The target is a VHS domain protein from Rhabditida.

Target sequence: MGLFGDSASPFDEYIEKVTAEHLTAENWAMILDVCDRVNSDPRAPKNALLSIRKRLNHRDPHVVLLALSVLDSCWSNCGPAFRKEVSSASFISELQSKAVHVSRFAVFFQSFYLSCG

Starting binder sequence: MLEGMFEEIEEILDEDDDDDDDSEIDLAIKEVKKRIKRAAKRLRDLMEELEENPDDDEEKKEELKEQIKENVAYLVLFVLILLILLNIRKNQ

Computed backbone of the complex, before any changes:
Amino acid sequence: MGLFGDSASPFDEYIEKVTAEHLTAENWAMILDVCDRVNSDPRAPKNALLSIRKRLNHRDPHVVLLALSVLDSCWSNCGPAFRKEVSSASFISELQSKAVHVSRFAVFFQSFYLSCG
Amino acid sequence: MLEGMFEEIEEILDEDDDDDDDSEIDLAIKEVKKRIKRAAKRLRDLMEELEENPDDDEEKKEELKEQIKENVAYLVLFVLILLILLNIRKNQ
């Protein structure tokens, strides 16, 4: 995605729209439409998650709260493929690198998840 | 194994008991904490249900194990999000 200077993708645009800082509340119709788009393409779960992560790192807490609602909705509505991407070692490591306290959660998660198959 | 995870969660939830509720980041932290507490309770309930597993229902047993796995992943995700939010607030 480097050919157009800005690495915007369809998911970046959709995620930015449903997490826009001017929104006073969740737009559930738009959020559910994002979930439908995630379900339509085998590459979409990873791409959507990367876009959601960008919004979770936003300095405006309104954006972060909206992104949490999007993440939670995708978790519930986008099936095992999305949940697998969220649970991936690469995504969990990325989140953990941003945390103040590096906890043993990555170790517990990895150990528990593998043991449960 | 999961007992260590619960202990770590409780430590993280207790770490930030200052009642600084006026900022928007504090509202986000409060919401994430609520989700973590609900997920931890649900996980404990699922574990109890699995322990009470009827011997003649292997399909139910496997369903409970899958729900436990999904709840652990959800819980780890939201605890990591909480840690990120705490770091953002610290740097404000």
């Amino acid at each position: 995605m480097g050919l157009f200077g800005d690495s915007a993708s369809p998911f970046d645009e959709y995620i930015e729209k449903v997490t826009a800082e001017h929104l006073t509340a969740e737009n559930w119709a738009m959020i559910l439409d994002v979930c439908d788009r995630v379900n339509s393409d085998p590459r979409a779960p990873k791409n959507a998650l990367l876009s959601i992560r960008k919004r979770l790192n936003h300095r405006d807490p309104h954006v972060v709260l909206l992104a949490l609602s999007v993440l939670d909705s995708c978790w519930s509505n986008c099936g095992p493929a999305f949940r697998k991407e969220v649970s991936s070692a690469s995504f969990i490591s990325e989140l953990q690198s941003k945390a103040v306290h590096v906890s043993r959660f990555a170790v517990f998660f990895q150990s528990f998840y593998l043991s449960c198959g | 194994m999961l007992e260590g995870m619960f202990e770590e969660i409780e430590e993280i939830l207790d770490e930030d008991d200052d009642d600084d509720d006026d900022s928007e980041i504090d509202l986000a932290i409060k919401e994430v904490k609520k989700r973590i507490k609900r997920a931890a309770k649900r996980l404990r309930d699922l574990m109890e249900e699995l322990e009470e597993n009827p011997d003649d229902d292997e399909e139910k047993k496997e369903e409970l194990k899958e729900q436990i796995k999904e709840n652990v992943a959800y819980l780890v995700l939201f605890v990591l999000i909480l840690l990120i939010l705490l770091n953002i607030r610290k740097n404000q």

All structures and outcomes below are predicted by computation, and none has been checked by experiment.

## Trial 1: Helices 2 and 3

What does E31D+E70D+V72F+I84F do to the starting binder? The modelled interface is essentially unchanged. In helix 3, the larger F72 reaches target F109 as well as F112, and F84 adds target N57 to its contact with K98. The shorter acids keep their partners: D31 in helix 2 touches target L65, and D70 pairs with target R83. The start remains the working design.

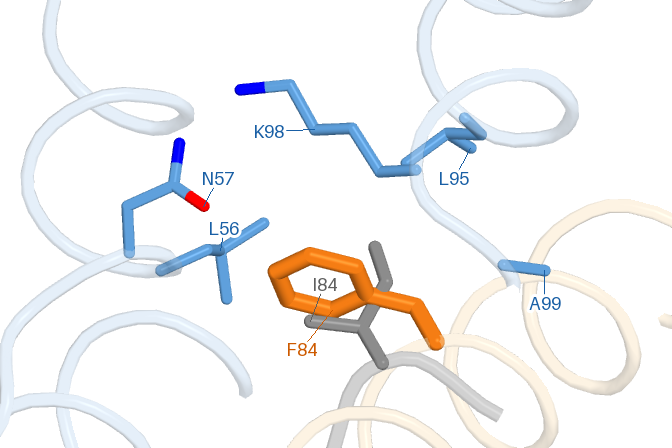
Binder I84F near target N57 and K98, with the old side chain gray, the new one orange and target residues blue. In every panel, a dashed line is a polar contact in that particular model; only those that persist from model to model count as bonds in the text.

## Trial 2: The N-terminus and an acid

How does M1S+E70D fare? The modelled interface holds level. Binder M1 lies against target S111 and F112, whereas the small serine only grazes F108. D70 preserves the salt bridge to target R83. The terminal methionine's contacts appear dispensable.

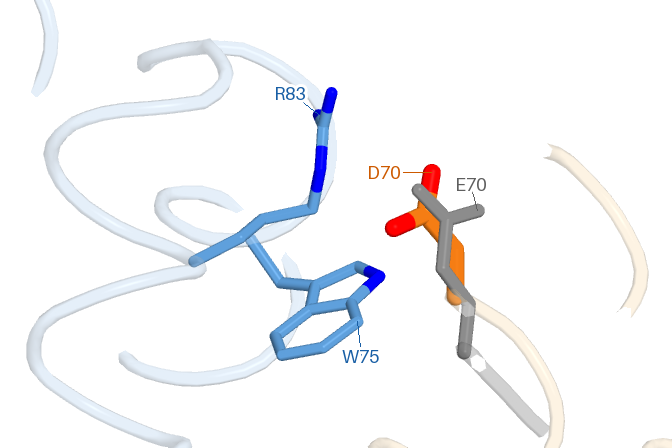
Binder E70D with target W75 and R83.

## Trial 3: Helices 1 and 3

What follows from G4E+E70D+V76T+L80F? There is no appreciable change in the modelled interface. E4 in helix 1 meets target F108, T76 adds target I92, and F80 spreads from target Q96 onto L95 and A99. Binder E8 loses its salt bridge to target R104, however, and binder E24 its hydrogen bond to H62, so gains and losses may cancel.

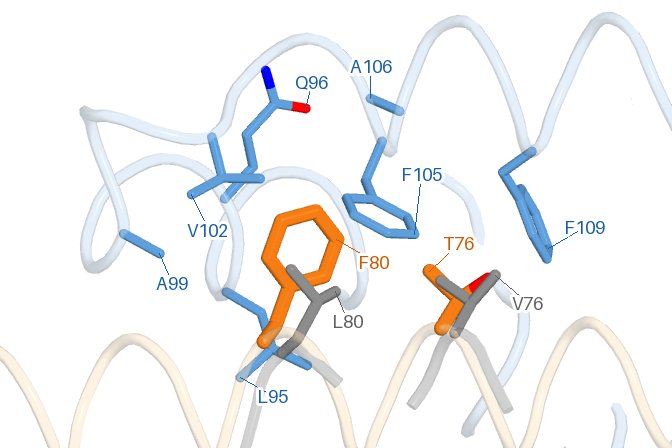
Binder L80F and V76T with target L95, Q96, A99 and F109.

## Trial 4: Proline and smaller side chains

What happens with E8P+L80I+I84T+L85A? The modelled interface fares about as before, although the binder shifts position. P8 in helix 1 has no charge to pair with target R104, but touches F105 and F108. In helix 3, I80 trades target Q96 for L95, while the smaller T84 and A85 make no lasting contact. New contacts from binder M5, I9 and M47 may compensate.

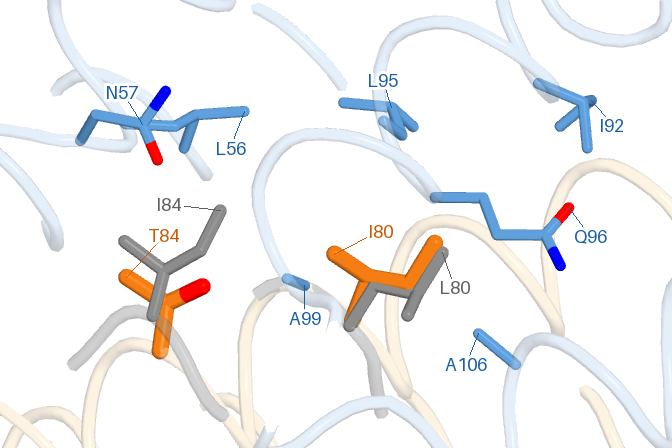
Binder L80I and I84T with target N57, L95 and Q96.

## Trial 5: Polar residues in helix 3

What is the effect of I12M+L77R+L83N+L85S? The modelled interface deteriorates, and the binder can no longer be placed reliably. In the working design, I12 in helix 1 touches target F105, L77 sits against the nonpolar target L71 and V86, and L83 and L85 only skim the target. Putting a charge at 77 is a plausible cause, but three leucines turn polar together, so none can be singled out.

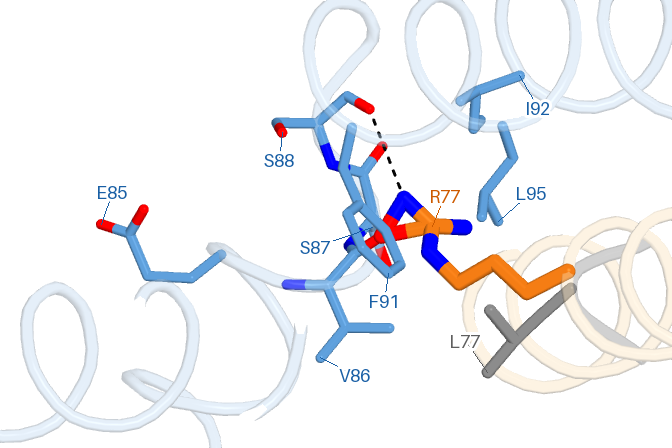
Binder L77R with target V86, S87 and I92.

## Trial 6: Positions 1 and 72

Does M1S+V72F make a difference? The modelled interface stays much the same. S1 gives up methionine's contacts with target S111 and F112, while F72 extends valine's reach from target F112 to F109. This added aromatic contact brings no net benefit here.

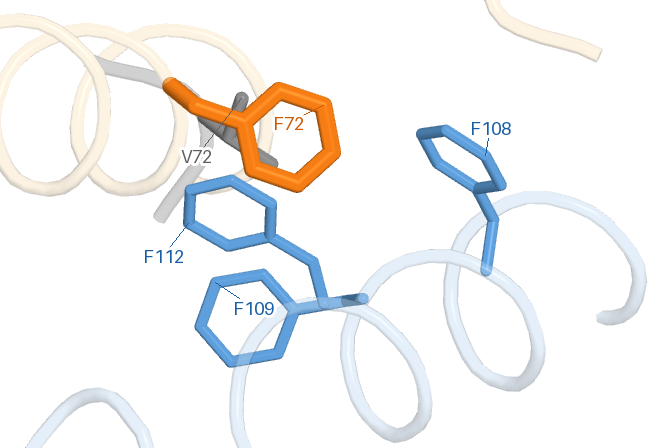
Binder V72F with target F108, F109 and F112.

## Trial 7: Along helix 1

What comes of G4E+I9A? The modelled interface is neither better nor worse. Binder G4 brushes target F108, but E4 finds no stable partner this time. A9 still touches target F105, suggesting that the bulk of isoleucine is not essential. The working design is still the starting sequence.

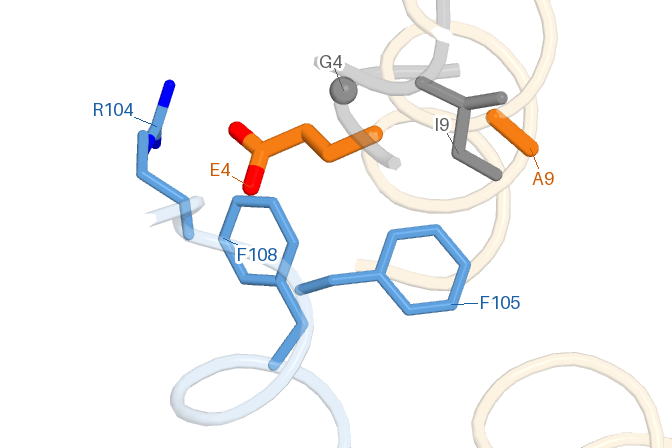
Binder I9A and G4E with target R104, F105 and F108.

## Trial 8: Positions 70 and 72

What does E70D+V72F do? The modelled interface improves greatly, and this becomes the working design. D70 keeps the salt bridge to target R83, and F72 now lies against target F108, S111 and F112. Binder I9 and L75 also meet F108, and binder E15 pairs with target R104, while M5 and I9 leave target F105.

Closer nonpolar packing around F108 may underlie the gain. Yet both replacements appear in earlier trials without benefit, even together in trial 1, so their value seems to depend on the surrounding sequence.

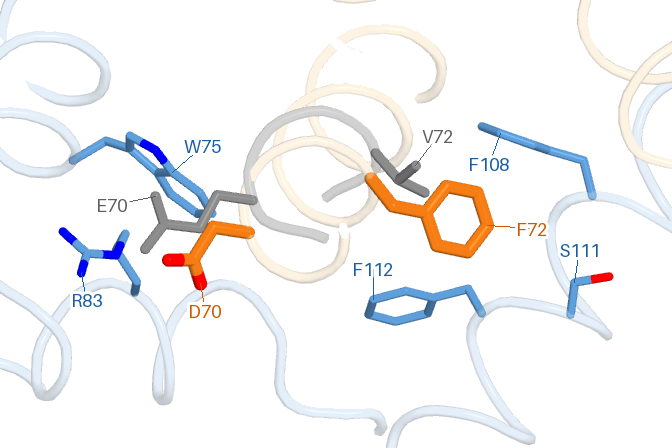
Binder V72F and E70D with target R83, F108, S111 and F112.

## Trial 9: Three longer side chains and a serine

How does the working design respond to M1S+E15W+A28R+A73K? The modelled interface improves, and all four replacements are carried forward. W15, in the loop after helix 1, exchanges a salt bridge with target R104 for contact with H101, R104 and F105, a surface suited to a broad ring. R28 in helix 2 retains alanine's contact with target L65, and adds a salt bridge to E26 and a hydrogen bond to S69. K73 in helix 3 reaches beyond target W75 to S87 and F112.

S1 loses only faint contacts, and binder Y74 drops its hydrogen bond to target D72. The longer side chains probably supply the gain, though their shares are unknown.

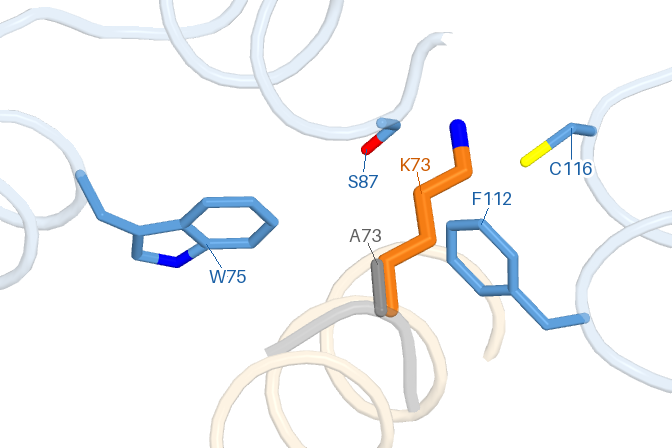
Binder A73K with target W75, S87 and F112.

## Trial 10: A loop and position 78

Where does D21G+F78Q lead? It improves the modelled interface, and both replacements join the working design. Binder F78 in helix 3 rests against the charged target D72, whereas glutamine hydrogen-bonds to it, a more natural match. Loop position 21 has no lasting contact before or after, though glycine could act through flexibility. Binder E8 also gains hydrogen bonds to the backbone of target V107 and F108. Either replacement could contribute.

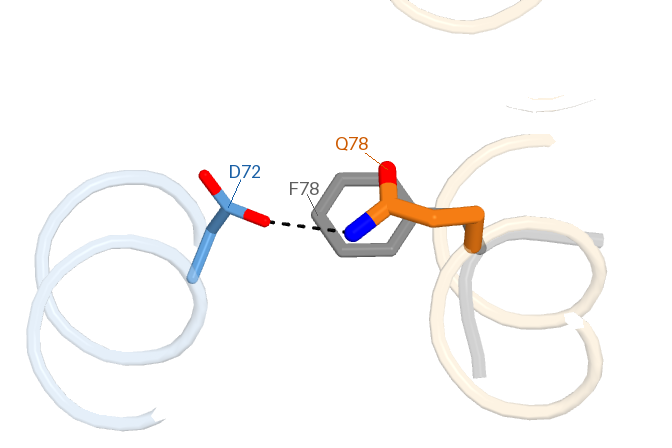
Binder F78Q with target D72.

## Trial 11: Positions 2 and 45

Does L2F+D45E matter? The modelled interface is practically unaffected. Neither position 2 in helix 1 nor position 45 in helix 2 holds a contact with the target, before or after, which fits the result.

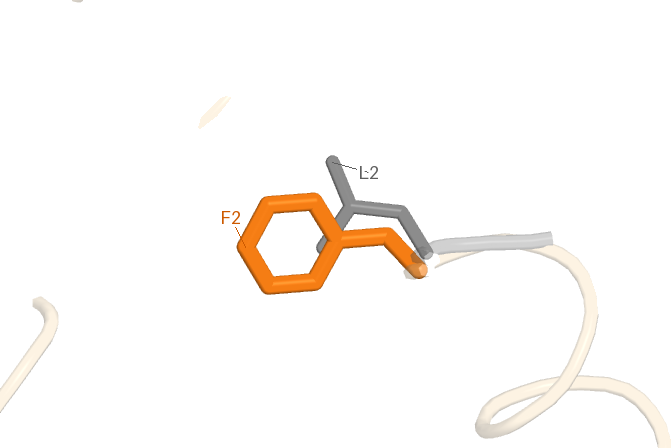
Binder L2F, with no target residue near enough to draw.

## Trial 12: Two branched side chains

What about I9V+V76T? The modelled interface comes out about even. The shorter residue at binder position 9 moves from target F108 to F109. At 76, valine's contacts with target I92, F108 and F112 give way to threonine's with F109 and Y113. This aromatic patch seems to accept several arrangements, and the working design stays as it is.

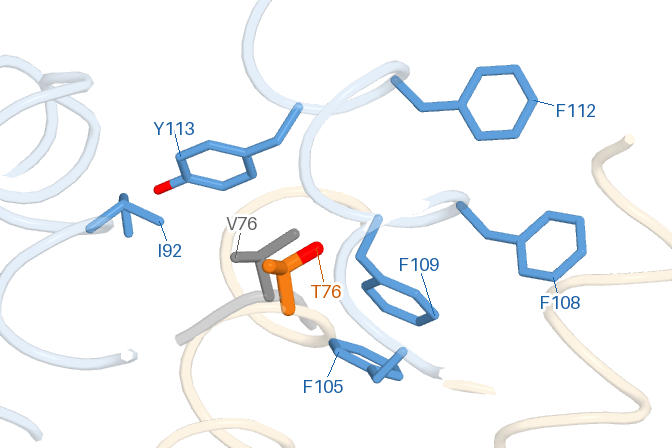
Binder V76T with target I92, F108, F109, F112 and Y113.

## Trial 13: Helix 2 and position 78

How does I25W+R28Y+R35K+Q78R turn out? The modelled interface deteriorates. W25 adds target P61 to its contact with L65. Y28 hydrogen-bonds to the backbone of target L68 and S69, but gives up arginine's salt bridge to E26. K35 keeps the salt bridge to target D72, and R78 forms another in place of glutamine's hydrogen bond.

Binder E8 also loses its hydrogen bonds to the target backbone. The lost E26 pairing or crowding of positive charges near D72 may outweigh the new contacts, and the set is dropped.

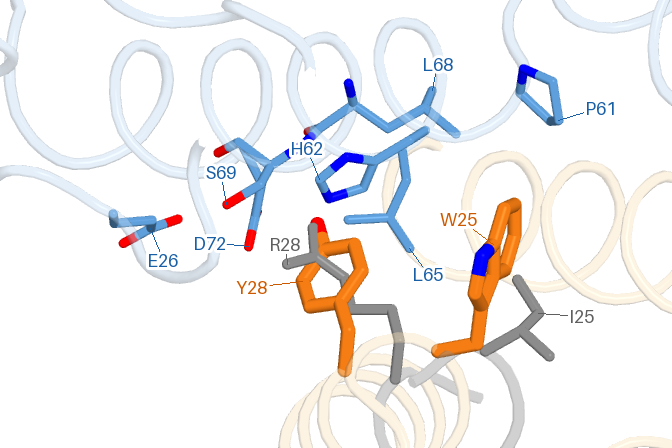
Binder R28Y and I25W with target E26, P61, L65, L68 and S69.

## Trial 14: Positions 28 and 80

What results from R28H+L80R? The modelled interface deteriorates sharply, leaving no dependable placement of the binder. Histidine is shorter than R28 and mostly neutral, so it is ill suited to pairing with target E26. Binder L80 nestles among target I92, L95, Q96 and F109, a largely nonpolar site where burying a charge should be costly. Phenylalanine and isoleucine are tolerated at 80 in earlier trials, which supports that reading without isolating the cause.

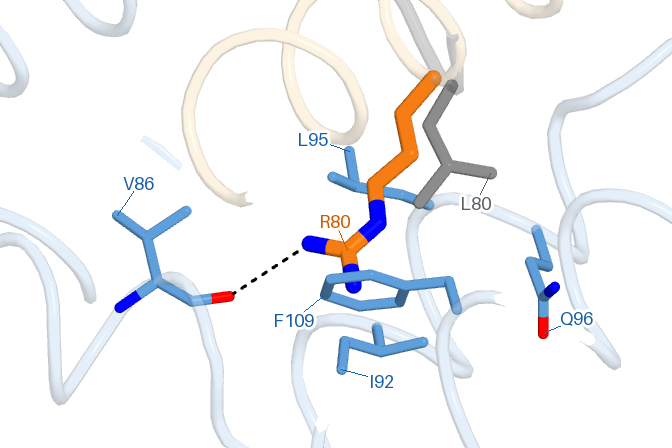
Binder L80R with target I92, L95, Q96 and F109.

## Trial 15: Larger nonpolar residues in helix 3

What does V76I+L85F bring? The modelled interface shows no clear change. I76 keeps target F112 but swaps I92 and F108 for F105 and F109, and F85 adds target L65 to L68. Binder E8 exchanges its backbone hydrogen bonds for a salt bridge to target R104. The extra bulk appears to be tolerated without helping, and is not retained.

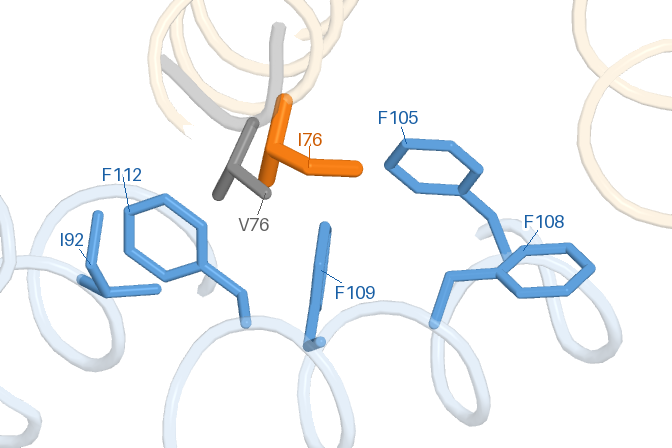
Binder V76I with target I92, F105, F108, F109 and F112.

## Trial 16: Charged residues and leucines

What is the outcome of E11K+R35N+L77F+L83V? The modelled interface deteriorates severely, and the binder shifts. K11 in helix 1 replaces a salt bridge to target R104 with a like charge, and N35 in helix 2 loses the salt bridge to target D72. F77 keeps leucine's contacts and also touches D72. The shorter V83 retains target V102 and F105 but loses A99, F109 and a backbone hydrogen bond with V100. These losses probably add up, and the set is discarded.

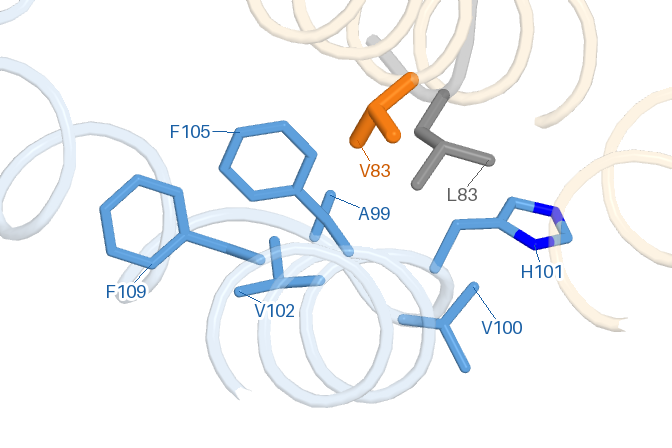
Binder L83V with target A99, V100, V102, F105 and F109.

## What the predictions favor

The best design overall is the working design from trial 10, carrying M1S+E15W+D21G+A28R+E70D+V72F+A73K+F78Q. Its modelled interface is confidently predicted and much improved over the start.

Final sequence: SLEGMFEEIEEILDWDDDDDGDSEIDLRIKEVKKRIKRAAKRLRDLMEELEENPDDDEEKKEELKEQIKDNFKYLVLQVLILLILLNIRKNQ

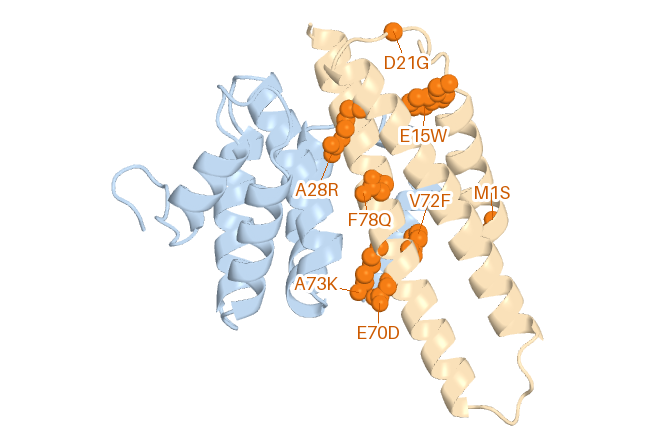
The final complex, with the target pale blue, the binder pale orange and side chains that differ from the start as orange spheres.

The predictions favor a nonpolar face on binder helix 3. F72, L75, V76 and V79 gather around target F108, helped by M5 and I9 from helix 1. L77 covers target L71, W75 and V86, L80 meets I92, L95 and F109, and L83 lies against A99, V102 and F105. Nearby, the ring of binder W15 spans target H101, R104 and F105.

Around this core, the predictions favor matched polar partners: an acid at binder 11 for target R104, arginine at 28 for E26 and S69, and arginine at 35 with glutamine at 78 for D72. Because replacements come in groups, these individual preferences are inferences.

Binder positions 1, 2, 9, 45 and 76 appear tolerant of the changes tried. The modelled results argue against arginine at 77 or 80, a polar or shorter residue at 83, and giving up the salt bridges from 11, 28 and 35.